The starting design was a 68-residue helical minibinder docked against a bacterial flavin reductase-like domain-containing protein. All structures and binding outcomes here came from computation, and none was measured.

Target sequence: MAEEQVIRSRRIEIDPIAETLEMFTYGLYIIGSRGSDNVNGMMADWVMQVSFQPRLVACSLEKNSTTLRNLRETGVFTVNLLAAEDRELARKFAQPRDASKIQGRSETGSALIYDKMRGIPYWDGEHTACPILQAGLAYVECEVHELIDLGDHVLAVGRVLTCAVLRESTELLTNRILGWSYAG

Starting design: MEILTAKEIKELAKKGEYKEARKRLIHYLADNQDKMKDPEIKKRIIEAFQSGYKGDEEKYVEDLKKLL

Computed backbone of the complex, before any changes:
Amino acid sequence: MAEEQVIRSRRIEIDPIAETLEMFTYGLYIIGSRGSDNVNGMMADWVMQVSFQPRLVACSLEKNSTTLRNLRETGVFTVNLLAAEDRELARKFAQPRDASKIQGRSETGSALIYDKMRGIPYWDGEHTACPILQAGLAYVECEVHELIDLGDHVLAVGRVLTCAVLRESTELLTNRILGWSYAG
Amino acid sequence: MEILTAKEIKELAKKGEYKEARKRLIHYLADNQDKMKDPEIKKRIIEAFQSGYKGDEEKYVEDLKKLL
């Protein structure tokens, strides 16, 4: 009885599904968006190409994210690619939505945390008016092709409108390089 | 870059230049975000964006008419 209780207490930190899903490796990107009353950037790692013809990329977005709300309003977004050397820039976008805990954060404090573009140099994309990070490695501008409700996320599928590479790099930023995990 | 009025954007869409009209509408929004404090203007521009990216061209032209 007591040994089982101790063993179970030590094992409640283990979730085999979450641990397995955390083994996936992802690139890290900044999704730029513009809504009716804001401009935003959000770090995302659930991003991939999903079609050659048409050229489609997809990103999975939390249902209550400012990014998804913007995409529903304007139907455009950018994907900003980062080099491994850009990890400090990426960290500016990786802050929790709430400064404390999501469950305990006041609404007033939460509003202040979400101004993620403050002090970050960017251009308005020619086709989307969404942020293109001046310090980024490369970008694509996308128009929404489809938004697919999944569960706690929506899969945003975008048609690539245009792209550019802004500078040379030897290595792209990944969740492994940043030490970031968004899985389970 | 020239800032087009909603009327000029509507004329692009009537000519069937929908891709250019959508591009111009998002830049119009970017340059006029202070106007989005009016809930009716905000609603109308969001409806135009949505019909535009969904490819409902007839509704897009009608939604653009409501902006003037």

The binder met the target with its second and third helices. On helix 2, I26 sat against target T74, V76, T128 and A129, while R22 and K23 formed salt bridges with target E143 and E126. H27 and Q33 added hydrogen bonds. Helix 3 ran from K42, paired with target D37, through I46, F49 and Q50 to Y53, which lay on target T74, G75 and V144.

## Candidate 1

With R22Y+Q33D, the binder was predicted to bind far more weakly than the start, and no reliable pose emerged. Tyrosine could not replace R22's salt bridge to target E143. Aspartate, shorter than Q33, may have missed its hydrogen bonds to target R34 and the S36 backbone. Either loss could have been responsible.

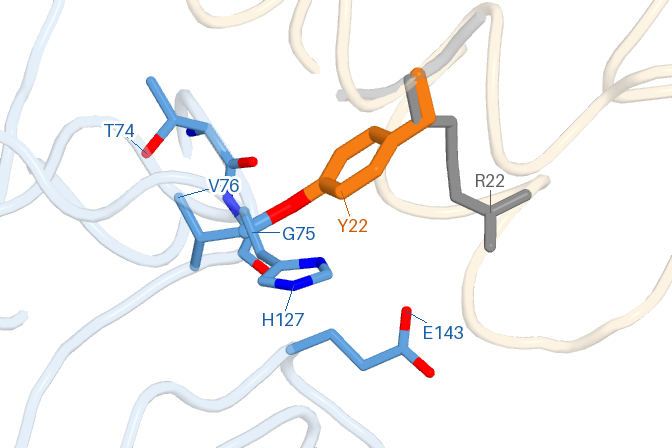
R22Y near target T74, H127 and E143, with the old side chain gray, the new one orange and target residues blue. In every panel, a dashed line is a polar contact in that particular model; a bond that most other predictions lack is treated as absent in the text.

## Candidate 2

K23Y+I26L+K42N was expected to be a much weaker binder. Its placement was uncertain, so new contacts could not be read. It removed the lysines paired with target E126 and D37, a plausible cost, though the simultaneous change at position 26 prevented assigning blame.

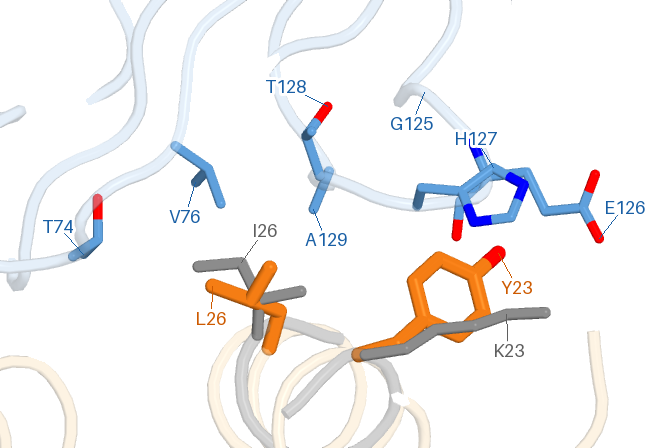
I26L and K23Y, laid onto the earlier pose, near target V76, E126 and T128.

## Candidate 3

L29Q alone led to far weaker predicted binding and no dependable docking. L29, on helix 2, had rested against target S36. Glutamine is similar in size but polar, suggesting that this spot needed nonpolar packing even beside a serine.

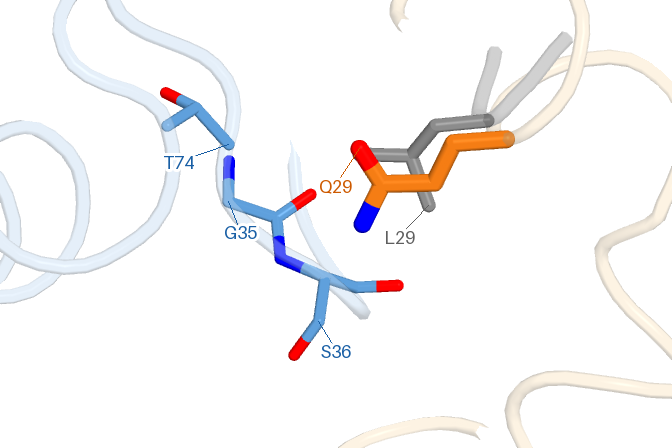
L29Q, laid onto the earlier pose, near target G35, S36 and T74.

## Candidate 4

I26V+Y53W was predicted to bind more tightly and became the current lead. The smaller valine kept target V76, T128 and A129 but lost T74. Tryptophan gave up Y53's contact with target T74 and its hydrogen bond to the R72 backbone, kept G75 and V144, and reached L147. The larger ring may have covered this nonpolar patch better, but neither substitution was tested alone.

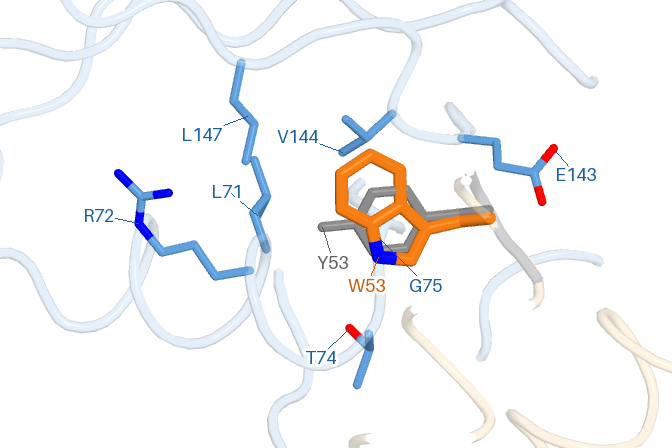
Y53W beside target R72, G75, V144 and L147.

## Candidate 5

V26A+Q33P+K42L was expected to bind much more weakly than the current lead, and its pose was unresolved. Alanine offered less packing at position 26. Proline removed Q33's hydrogen bonds to target R34, G35 and S36 and could have distorted helix 2. Leucine removed K42's charge from near the like-charged target R69, but also its salt bridge to D37.

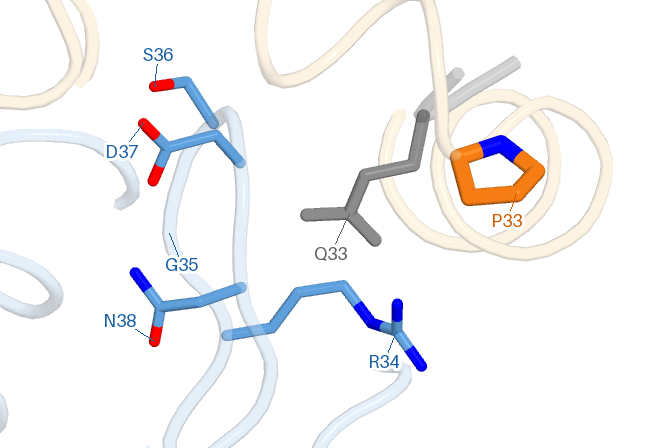
Q33P, laid onto the earlier pose, near target R34, G35 and S36.

## Candidate 6

The prediction for V26F+A30R+Q33F was much weaker binding, with no settled pose. Phenylalanine may have crowded the space V26 occupied against target V76, T128 and A129. Arginine put a bulky positive group where A30 had touched target R34, also positive, and F33 lacked glutamine's hydrogen-bonding amide.

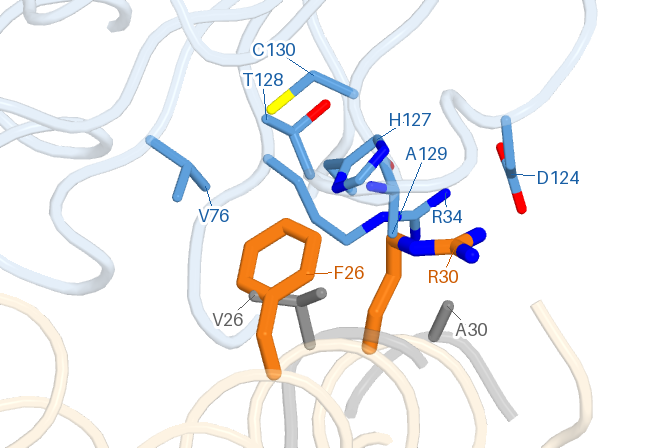
V26F and A30R, laid onto the earlier pose, near target R34, V76 and A129.

## Candidate 7

F49M was expected to be a stronger binder and became the current lead, retaining V26 and W53. Methionine lay against target T74, as phenylalanine had. Binder Q50 gained contact with target E73 and W53 with T74, while V26 lost V76. A slimmer, flexible side chain may have let helix 3 settle more snugly.

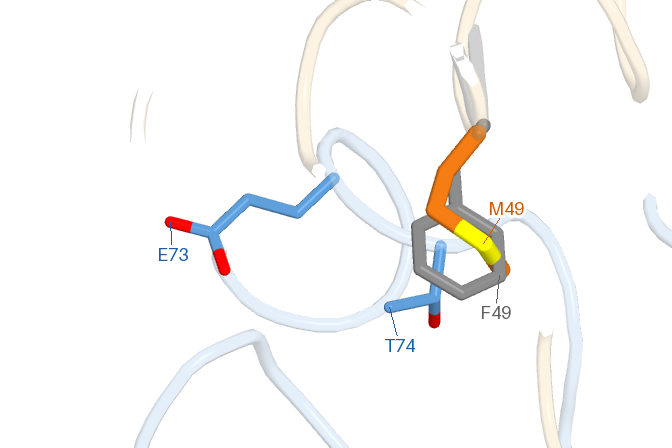
F49M beside target E73 and T74.

## Candidate 8

L29Y+M49A was predicted to bind far more weakly. Tyrosine actually made more contacts than leucine, touching target G35, S36 and T74 and hydrogen-bonding to E73 and the S36 backbone. Alanine, however, only grazed target E73 and T74. Binder W53 gained target R72, but K23 lost H127 and Q33 lost its bond to R34. A gap at position 49, displacement by the tyrosine, or both could have outweighed the gains.

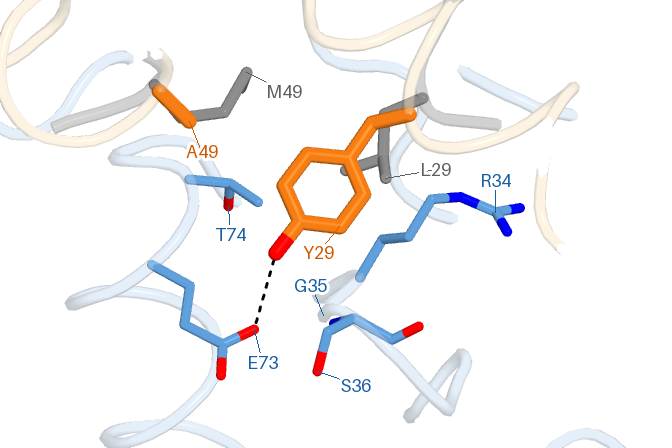
L29Y and M49A near target G35, S36, E73 and T74.

## Candidate 9

Tighter binding was predicted for A6L+K23R+V26L, which became the current lead. L26 exchanged target A129 for T74 and V76 while keeping T128. R23 still touched target H127, but hydrogen-bonded to the E126 backbone in place of lysine's salt bridge. Binder K19 gained a salt bridge to target E143, and W53 gained contact with R72. Position 6, on helix 1, made no lasting target contact before or after.

Better filling at position 26 was a plausible but unisolated contributor. Leucine had also appeared there in candidate 2, so that loss more likely came from the lysine substitutions or the different background.

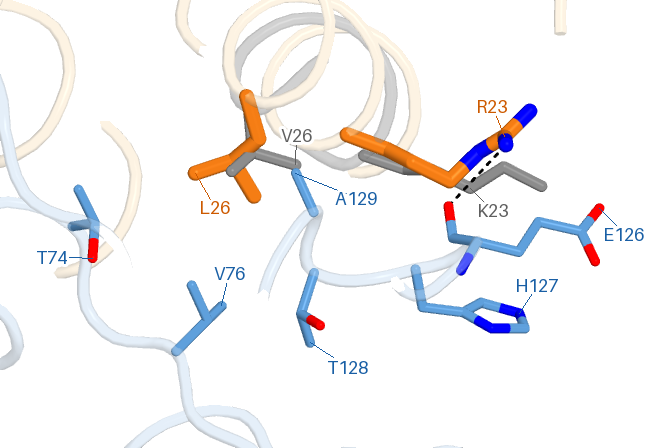
V26L and K23R near target T74, V76, E126, H127 and T128.

## Candidate 10

R23N+L26S+A30Y was expected to be a far weaker binder and could not be placed reliably. Asparagine probably lacked R23's reach to the target E126 backbone. Serine left a small polar group where leucine had covered target T74, V76 and T128, and tyrosine may have been too large beside R34.

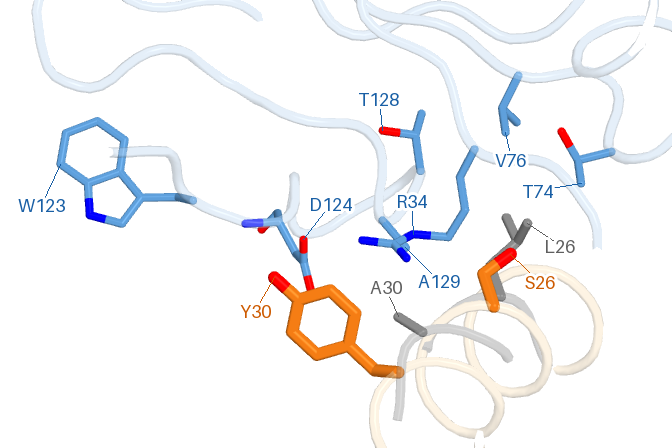
A30Y and L26S, laid onto the earlier pose, near target R34, V76 and T128.

## Candidate 11

Predicted binding weakened greatly with L26R+L29E+Q33E, leaving no trustworthy pose. Charges replaced both packing leucines, including L29, which had lain against target R34 and S36. Burying them was probably costly. Glutamate at position 33 could in principle have paired with target R34, but any such benefit did not rescue the combination.

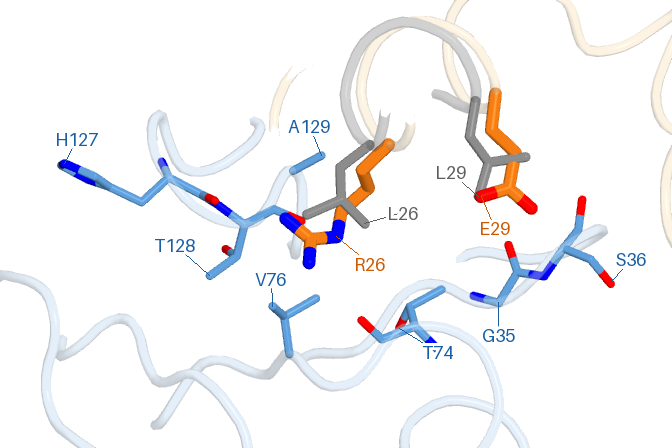
L26R and L29E, laid onto the earlier pose, near target S36, T74 and V76.

## Candidate 12

Q50R was predicted to bind more weakly. Arginine kept glutamine's hydrogen bond to the target R72 backbone but lost contact with E73. Binder W53 lost target T74 and switched its backbone hydrogen bond from R72 to V144. Binder R22 gained a bond to the target T74 backbone, while K19 lost its salt bridge to E143. The longer, charged side chain seemed to shift the interface unfavorably.

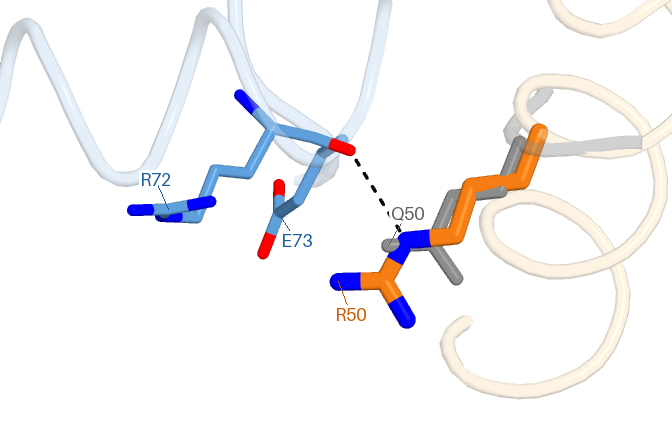
Q50R beside target R72 and E73.

## Candidate 13

For R22E+H27K+I46F, much weaker binding was expected, and the docking was uncertain. Glutamate turned R22's attraction to target E143 into a likely repulsion. Lysine may not have reproduced H27's hydrogen bonds to the target G125 and E126 backbone, and phenylalanine may have overfilled I46's place against S36 and E73.

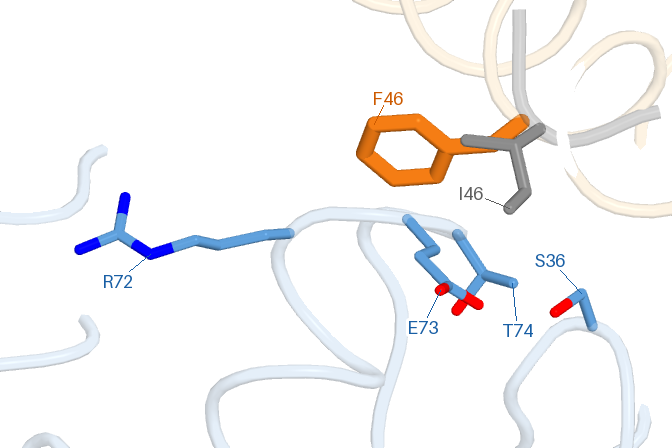
I46F, laid onto the earlier pose, near target S36, E73 and T74.

## Candidate 14

K42M+Q50L was predicted to bind much more weakly, without a credible pose. Both substitutions made polar contacts on helix 3 impossible for these side chains: K42's salt bridge to target D37 and Q50's hydrogen bond to the R72 backbone. Added nonpolar surface apparently did not compensate.

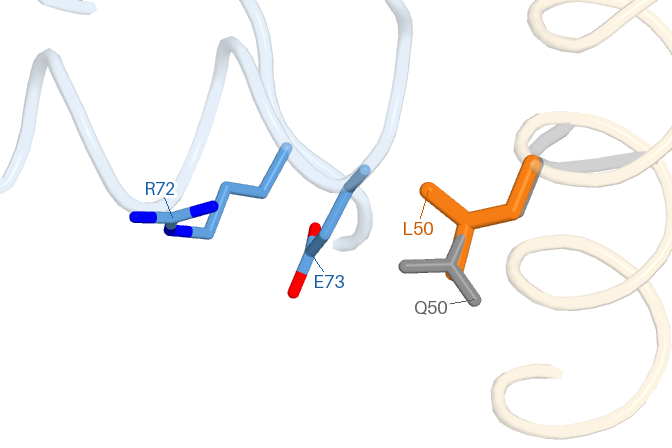
Q50L, laid onto the earlier pose, near target R72 and E73.

## Candidate 15

I46L+M49L was expected to be a weaker binder. The local partners were unchanged, target S36 and E73 for position 46 and T74 for position 49, so they did not explain the result. Elsewhere, binder Q33 lost its bond to target R34, binder M36 left target S36, and W53 left R72. Leucine's different branching may have altered how the helices sat.

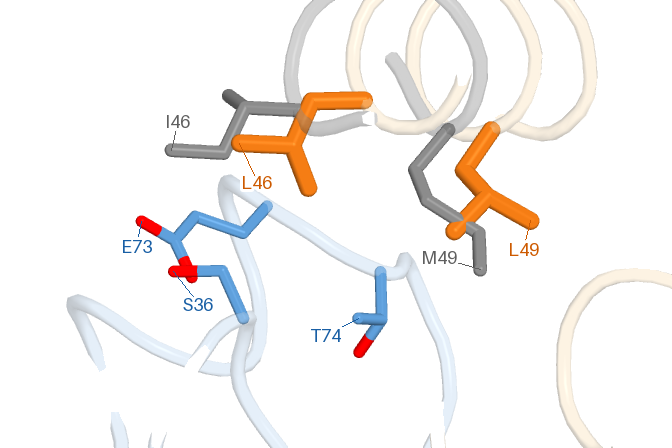
I46L and M49L near target S36, E73 and T74.

## Final design

Candidate 9 was the best overall and was predicted to bind far more tightly than the start, with a confidently modelled interface. It carried A6L+K23R+I26L+F49M+Y53W.

Final sequence: MEILTLKEIKELAKKGEYKEARRRLLHYLADNQDKMKDPEIKKRIIEAMQSGWKGDEEKYVEDLKKLL

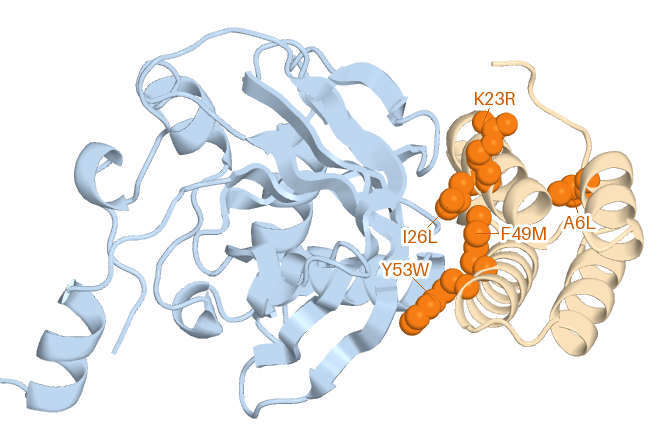
The final complex, with the target pale blue, the binder pale orange and side chains that differ from the start as orange spheres.

## What the target wanted

The predictions favored nonpolar packing around target T74: a medium aliphatic residue at binder position 26, leucine at 29, isoleucine at 46, methionine at 49, and tryptophan at 53 reaching target V144 and L147. Alanine suited position 30, beside target R34.

Around this core, they favored positive side chains at binder positions 19 and 22 for target E143, at 23 for the E126 region, and at 42 for D37. Binder H27, Q33 and Q50 supplied hydrogen bonds to the target G125 and E126 backbone, R34, and the R72 backbone, respectively.

The predictions disfavored polar or charged residues at 26 and 29, tiny residues at 26 and 49, aromatic rings at 26 and 30, arginine at 50, and removal of the salt bridges to target E143 and D37. Only L29Q, F49M and Q50R were tested singly, so the other preferences were inferred from combinations and contacts.